# Side-chain replacements in a minibinder against recombinase NinB

Target, recombinase NinB: MPSRVIRAPDDLAALGRLLFALERPFTVEWRKGADRSHAQNRLMWEWAGQFASQMGDRNAGEVQAEWKLTIGVPILRAENDAFRLFYDKALKPLAYPEKLAAMEYVPVTSQMTVPQMRAFMDAIQRQGAEQGVSLTDPEAAR

Starting minibinder: MKISKKEAKKLLKRFKKEYKKLLKKAGFSKSKIKKILSKFDFFAKLFNKLDKETLEITFDFLKKFV

Modelled complex:
Amino acid sequence: MPSRVIRAPDDLAALGRLLFALERPFTVEWRKGADRSHAQNRLMWEWAGQFASQMGDRNAGEVQAEWKLTIGVPILRAENDAFRLFYDKALKPLAYPEKLAAMEYVPVTSQMTVPQMRAFMDAIQRQGAEQGVSLTDPEAAR
Amino acid sequence: MKISKKEAKKLLKRFKKEYKKLLKKAGFSKSKIKKILSKFDFFAKLFNKLDKETLEITFDFLKKFV
Repeated sequence: MPSRVIRAPDDLAALGRLLFALERPFTVEWRKGADRSHAQNRLMWEWAGQFASQMGDRNAGEVQAEWKLTIGVPILRAENDAFRLFYDKALKPLAYPEKLAAMEYVPVTSQMTVPQMRAFMDAIQRQGAEQGVSLTDPEAAR
Repeated sequence: MKISKKEAKKLLKRFKKEYKKLLKKAGFSKSKIKKILSKFDFFAKLFNKLDKETLEITFDFLKKFV
């Protein structure tokens, strides 16, 4: 589901204008704290860089794209009917290189719930362990 | 169900025009709007492989994530 982080009054004003323009009825959900989602996204990118550096066969963007396609997509397809419909109709028939290229444009991690993101990051850690890649969380050491 | 490449491009162009208006109303900068809309250019190459229902599903899904 789409989400936005509101950090300043201008962000809230932009959200208000967007919501005003939406076709009714719709529902809106909010919660405190957006730093967790940003922290997890930063950690995922940090791990992509660590993985790329240690493996040497891909850059961080390519690593992230493969994680989205091979780990993120199955997680979302299992629990998100709208995503499953979109993926199965539009992307599943494509050749693998096209699916991989699409991961730059498809919202995968950005639409995950907290438990889904946890499962995604856990699977990345397991993949790292299986391939001999050491993944660290710089923020956890502080 | 399947649509021509030309029909798919028309649908994408109309979709992008509508979302450009929405993004402007939301206060997004010109450069950010350009970046957001560029992701749909990628799908223009794929729409000739999709039927109309699939294109509508794709547009409905992607427009949720600006």

All structures and binding effects here are model predictions, and experiments might show otherwise.

## 1. F42L/L46Y/F61L

F42L/L46Y/F61L is of interest because it is predicted to impair binding severely. In the starting design, binder F42 rests on target A101, A102 and Y105, binder L46 on target L94, and binder F61 on target A82, F83, F86, P107 and Q111. The variant cannot be placed reliably on the target. Loss of aromatic surface may contribute, but the replacements cannot be judged separately. The starting design remains the current lead.

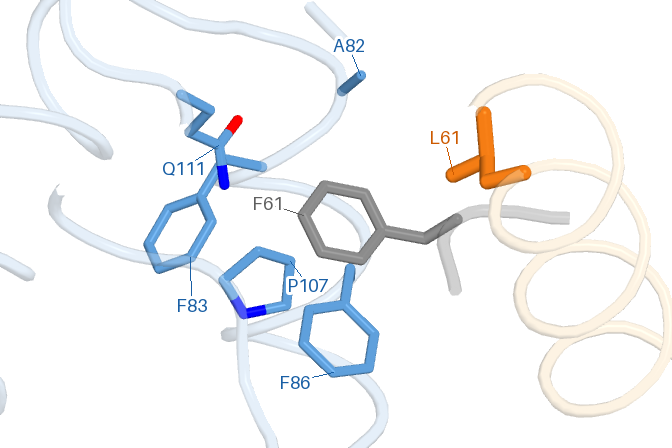
F61L overlaid on the earlier complex, with the old side chain in gray, the new one in orange and target A82, F83, F86, P107 and Q111 in blue. In every panel, a dashed line is a polar contact in that particular model; some don't hold up in repeat predictions, and the text doesn't count them.

## 2. L46N/L62K/F65Y

Introduced into the binder, L46N/L62K/F65Y gives a predicted affinity that is greatly compromised. In helix 3 of the current lead, L62 grazes target Y105 and P107, while F65 lies against target P2, P107 and Q111. No dependable binding mode emerges, possibly because the lysine brings a charge to a largely nonpolar surface.

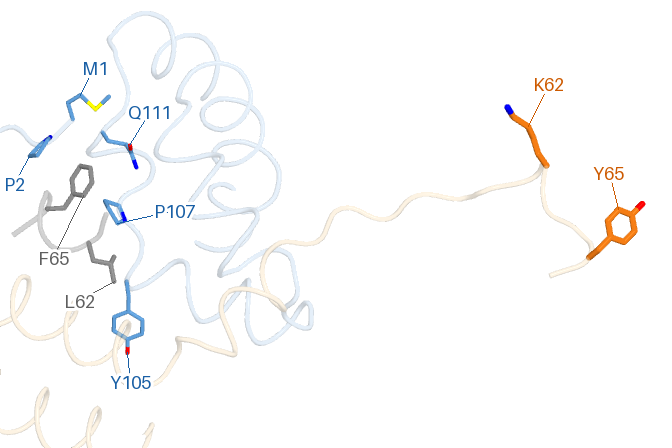
F65Y and L62K overlaid on the earlier complex, near target P2, Y105, P107 and Q111.

## 3. L50A

Variant L50A yields approximate parity in predicted affinity and is not retained. The binder's loop leucine only brushes target K89 and A90, and alanine makes no lasting contact. Nearby, binder F43 and F47 gain packing on target A102 and A90, respectively, binder L46 shifts from target L94 to E98, and binder K49 loses its salt bridge to that glutamate. These changes may offset one another.

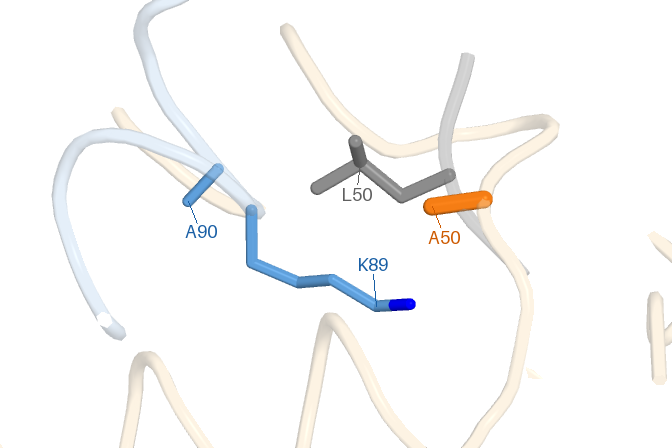
L50A with target K89 and A90.

## 4. F65V

F65V merits a look because it is predicted to leave binding essentially unchanged. The smaller valine keeps contact with target P107 and Q111 but gives up P2. Elsewhere, binder G27 gains a backbone hydrogen bond to target R17, and binder K32 a salt bridge to target D11. The ring appears dispensable, although the current lead stays as it is.

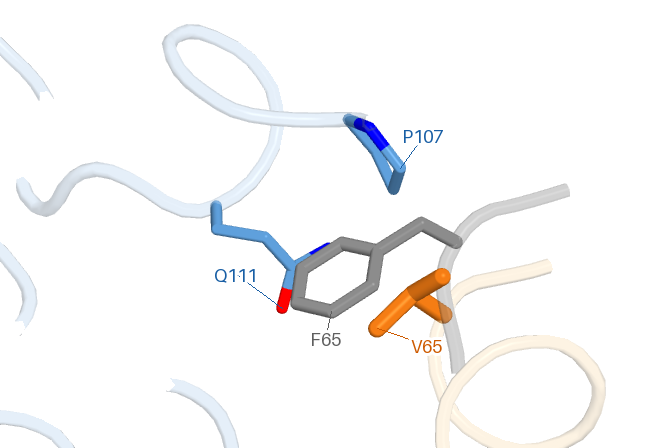
F65V with target P107 and Q111, the earlier binder overlaid on the new complex.

## 5. A26L/L46E/F65L

With A26L/L46E/F65L in the binder, modelled affinity falls sharply. The original residues contact separate target sites: A26 hydrogen-bonds through its backbone to R17, L46 meets L94, and F65 meets P2, P107 and Q111. The variant's placement is uncertain. Repulsion between the new glutamate and target E98 is one possible cause.

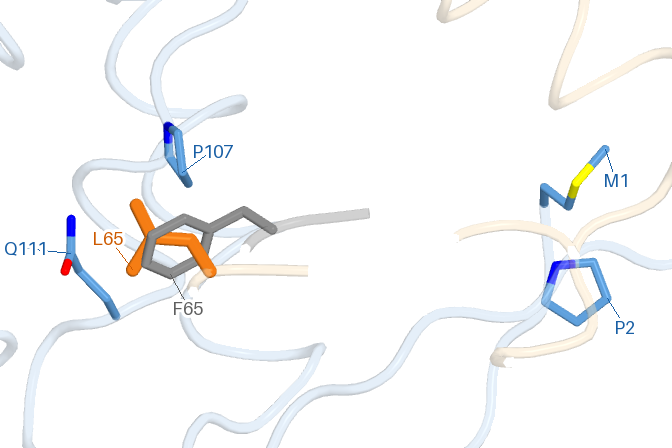
F65L with target M1, P2, P107 and Q111.

## 6. F42W/T54W/F61I

Variant F42W/T54W/F61I leads to a large predicted affinity loss. In the current lead, the small T54 sits against target K89 and A90, while F42 and F61 lie on the patches around target Y105 and F86. No reliable complex is obtained. Crowding by the tryptophans and removal of the ring at binder position 61 are both plausible explanations.

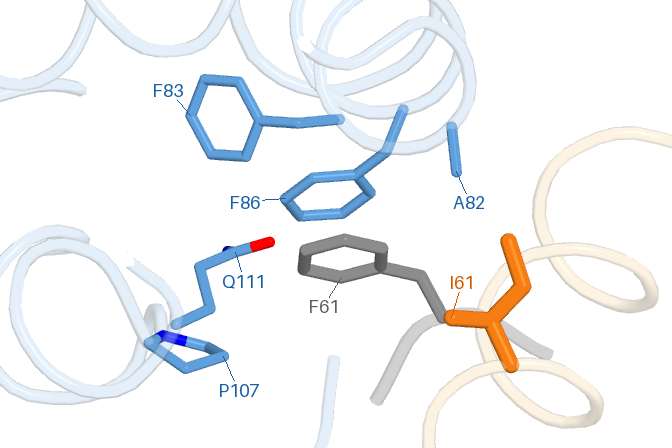
F61I overlaid on the earlier complex, among target A82, F83, F86, P107 and Q111.

## 7. A26E/F28E/T58V

A26E/F28E/T58V is worth noting because it is expected to impair binding. Binder E28 forms a salt bridge with target R4, where phenylalanine had no stable contact, and binder V58 preserves the packing on target F86. However, binder position 26 loses its backbone hydrogen bond to target R17 and only skims R17 and L18, while binder F65 leaves target P2. The new charge pair apparently does not compensate for the other changes.

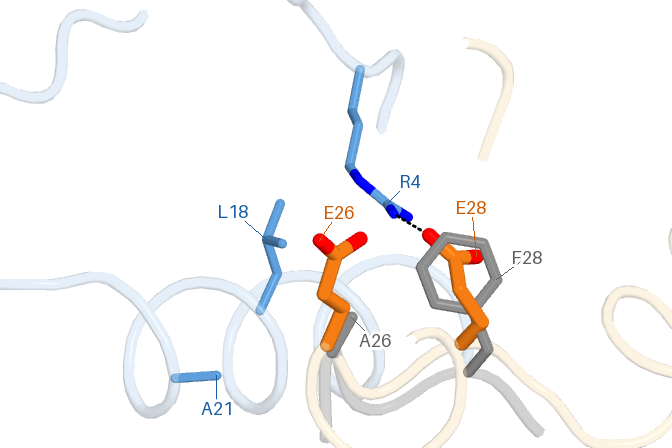
A26E and F28E with target R4, L18 and A21, the earlier binder overlaid on the new complex.

## 8. K49R/T54Y/T58R

Introduced together, K49R/T54Y/T58R gives a much weaker computed affinity. In the current lead, K49 pairs with target E98, T54 lies on target K89 and A90, and T58 on target F86. The variant has no well-defined bound arrangement. Replacing both compact threonines with bulky residues may keep helix 3 from seating.

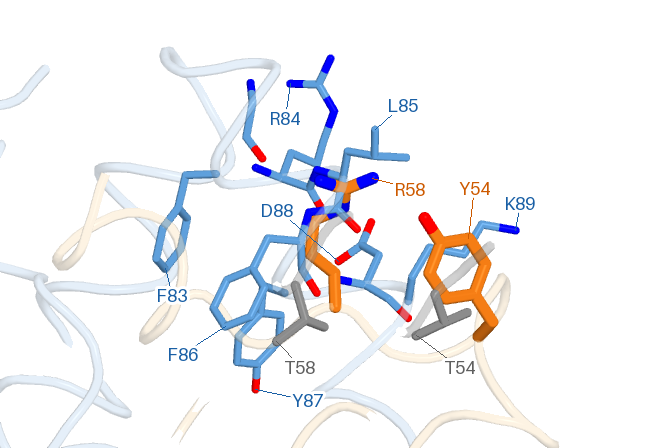
T58R and T54Y overlaid on the earlier complex, along target residues A82 to K89.

## 9. I36T/L62F/V66L

Variant I36T/L62F/V66L produces a predicted affinity gain and becomes the current lead. Binder F62 packs against target F86 and P107, whereas leucine only grazed Y105 and P107. Binder position 36 has no persistent contact before or after, and position 66 trades packing on target L18 for a glancing contact with P2.

Binder A26 and G27 also gain backbone hydrogen bonds to target R4 and R17, respectively, binder I57 reaches target K89, and binder F65 loses target P2. A ring suits the aromatic and proline surface, making L62F a likely contributor, though it is not isolated here.

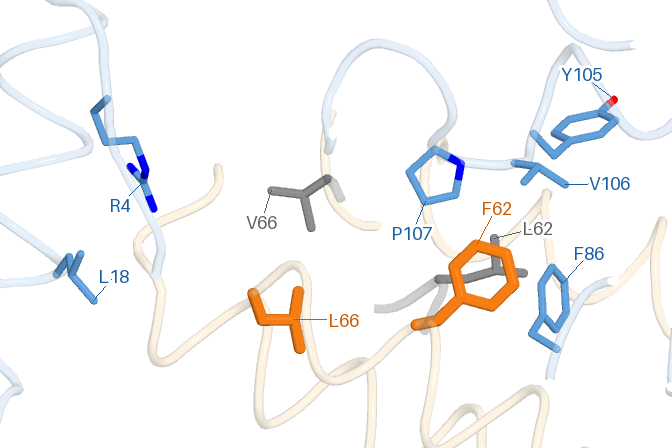
L62F and V66L with target R4, L18, F86, Y105, V106 and P107.

## 10. A26M/F28K/T58N

A26M/F28K/T58N is of interest because it is predicted to weaken binding greatly. In the current lead, the A26 backbone and F28 both engage target R4, and T58 rests on target F86. The variant cannot be positioned with confidence. Lysine may be repelled by the arginine, and asparagine lacks the methyl group that threonine can offer an aromatic ring.

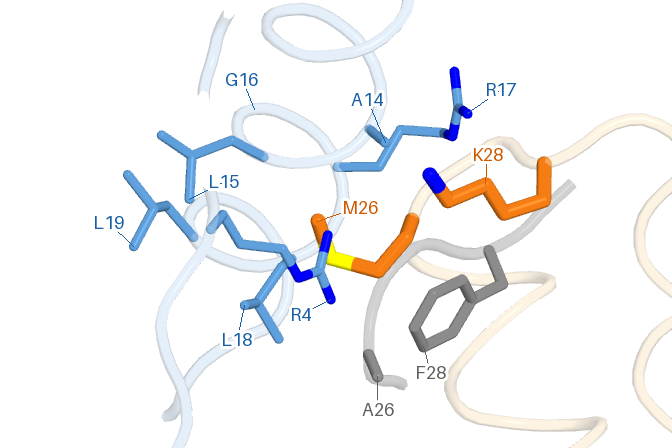
A26M and F28K overlaid on the earlier complex, near target R4, A14, R17 and L18.

## 11. F42Y

Introduced alone, F42Y gives a predicted affinity that is compromised. Tyrosine keeps the packing on target A101, A102 and Y105 and adds a hydrogen bond to the A102 backbone. Yet binder G27 loses its bond to target R17, and binder I57 and K64 lose contact with target F86 and A82, respectively. Accommodating the hydroxyl may shift the binder at the expense of distant contacts.

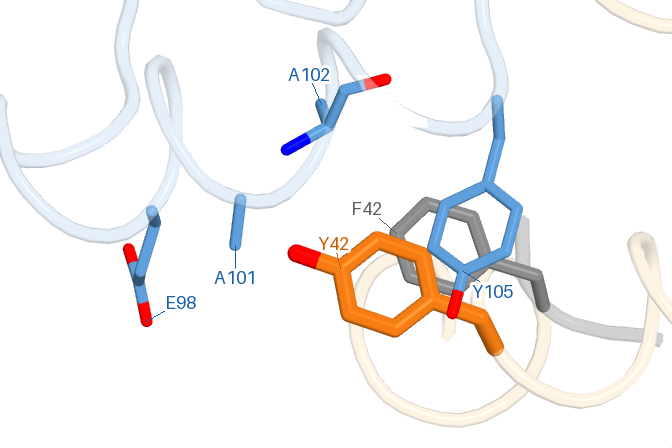
F42Y with target E98, A101, A102 and Y105.

## 12. F62N

Variant F62N shows a large loss of predicted affinity. A small polar amide replaces the ring that lay on target F86 and P107, and no trustworthy binding mode remains. Because this replacement is made alone, it points directly to binder position 62, probably as a hydrophobic anchor.

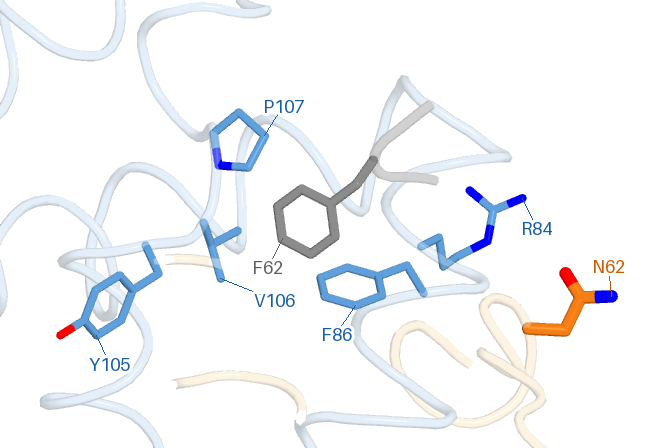
F62N overlaid on the earlier complex, near target F86, Y105, V106 and P107.

## 13. F65V

F65V merits another look because, in the current lead, it is predicted to improve binding. It is carried forward. Phenylalanine contacted target P107 and Q111, and valine keeps only Q111, so the contacts do not explain the gain. The same replacement was neutral in variant 4, which suggests a dependence on its surroundings, perhaps the neighboring binder residues F62 and L66.

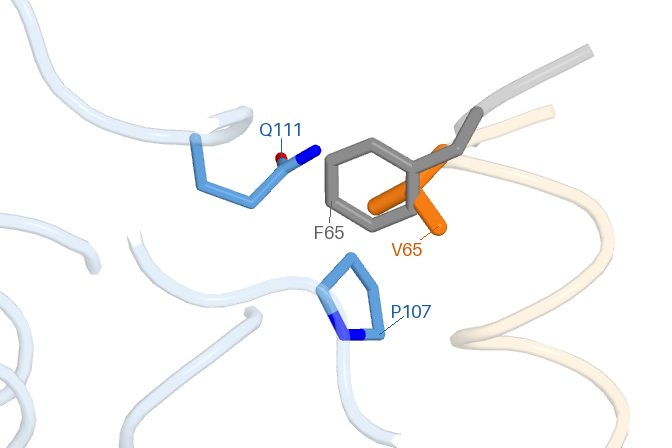
F65V with target P107 and Q111.

## 14. Y19S/F28Y/K49R

Placed in the binder, Y19S/F28Y/K49R gives a reduced modelled affinity. Binder R49 preserves the salt bridge to target E98. Binder position 28, formerly in light contact with target R4 and R17, now brushes only R17, and binder K64 leaves target A82. Binder position 19 has no stable target contact in either form, so any cost of serine may arise within the binder's own fold.

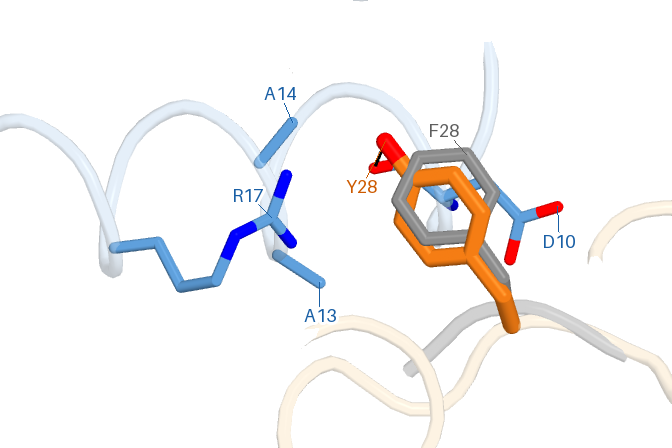
F28Y with target D10, A13, A14 and R17, the earlier binder overlaid on the new complex.

## 15. G27Y

Variant G27Y results in roughly equal predicted affinity and is not kept. The backbone hydrogen bond of this binder loop residue moves from target R17 to R4, and the new ring lies against target R17, L18 and A21. The added packing may be balanced by the loss of glycine's conformational freedom.

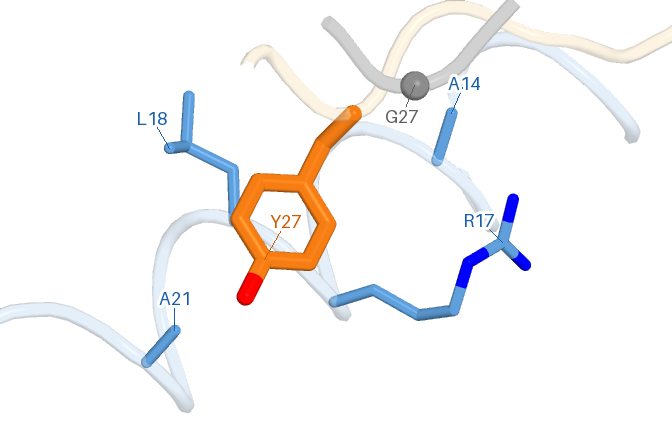
G27Y with target A14, R17, L18 and A21.

## 16. I33V/F62A/K64M

I33V/F62A/K64M is worth noting because it is expected to impair binding. Binder position 33 makes no sustained contact either way, and M64 touches target A82 as lysine did. Alanine at binder position 62 loses the packing on target F86 and P107, which is the likeliest cause given the result for F62N.

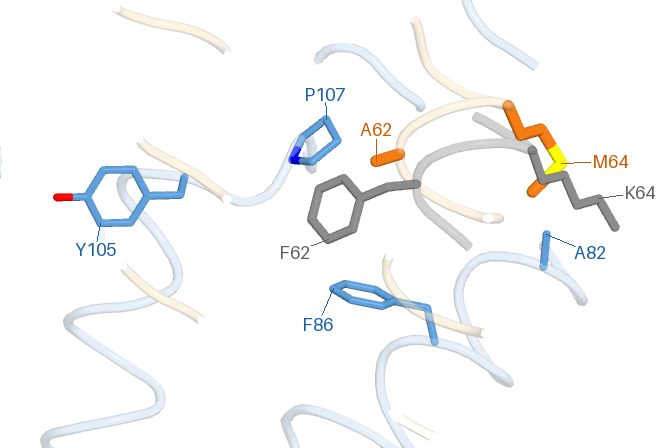
F62A and K64M with target A82, F86, Y105 and P107.

## 17. L37A/A44I/K52P

Introduced into the binder, L37A/A44I/K52P gives a computed affinity that is severely compromised. None of these positions steadily engages the target before or after, so their contacts offer no explanation. Altered packing around helix 2, or a proline in helix 3, might distort the scaffold that presents the binding residues.

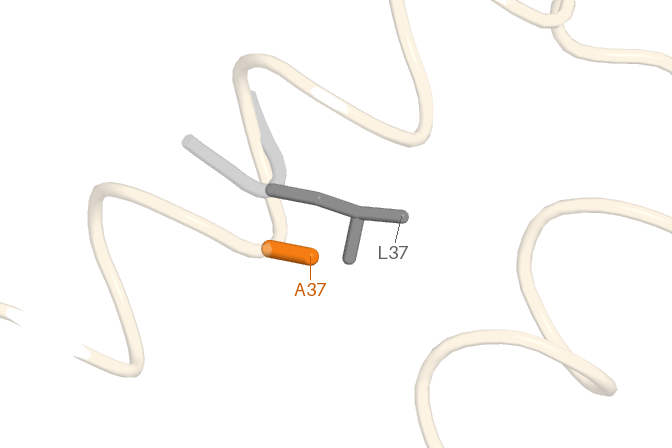
L37A, with no target residue near enough to be drawn.

## 18. F42M/L46K/F61W

Variant F42M/L46K/F61W brings a large predicted affinity gain and becomes the current lead. Binder W61 keeps the phenylalanine's contacts with target A82, F83, F86 and P107, extends to L76, N80 and Q111, and hydrogen-bonds to the P107 backbone. Indole offers both a broader ring and an NH donor, which appears to suit this site. Binder M42 gives up target A101 and A102 but stays on Y105, while binder position 46 leaves target L94 to pack against and hydrogen-bond with that same tyrosine.

Binder F43 gains packing on target F86, L91 and A102, perhaps using space freed at position 42. Binder K49, K64 and V65 lose their respective contacts with target E98, A82 and Q111. The improvement belongs to the three replacements jointly, since none is tested alone.

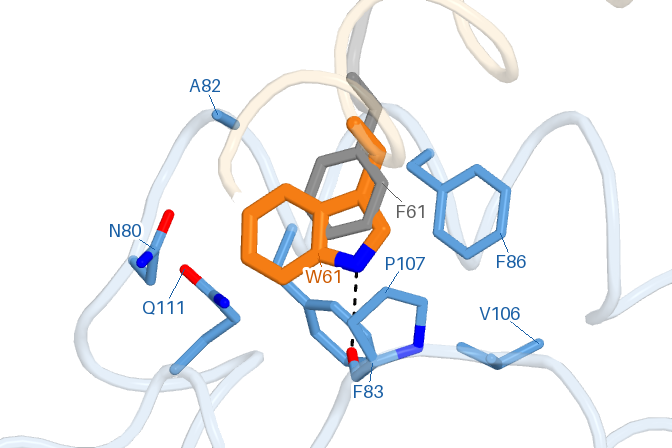
F61W with target N80, A82, F83, F86, V106, P107 and Q111.

## Final design and interface preferences

The best design is variant 18, which carries I36T/F42M/L46K/F61W/L62F/F65V/V66L and is predicted to bind far better than the starting design, with a confidently modelled interface.

Final sequence: MKISKKEAKKLLKRFKKEYKKLLKKAGFSKSKIKKTLSKFDMFAKKFNKLDKETLEITFDWFKKVL

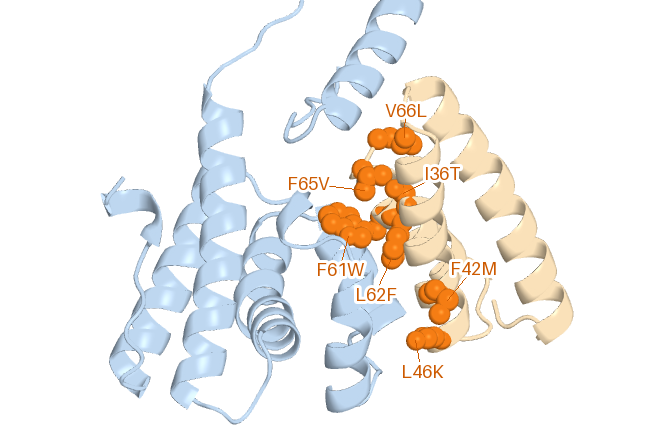
The final complex, with the target in pale blue, the binder in pale orange and side chains that differ from the start as orange spheres.

The predictions favor an aromatic binder surface centered on target F86, Y105 and P107. On helix 3, this means tryptophan at position 61 and phenylalanine at 62, the latter supported by a single-replacement comparison. Binder T54, I57 and T58 supply compact packing along target L85, F86, K89 and A90, and valine suffices at 65. On helix 2, F43 reaches target F86, L91, A102, Y105 and V106, F47 covers the surface from target L94 to Y105, and the flexible M42 and K46 meet target Y105. At the edges, binder K32 and E53 form salt bridges with target D11 and K89, respectively, while the binder's A26 backbone and F28 hold target R4.

The predictions disfavor small or polar residues at binder position 62 and tyrosine at 42. With less certainty, because the replacements come in combinations, they also argue against aliphatic residues at 61, bulky residues at 54 and 58, charges at 28, and changes that could disturb the binder's fold. An added hydrogen bond or salt bridge does not by itself ensure better predicted binding, and is best weighed against what the rest of the interface loses.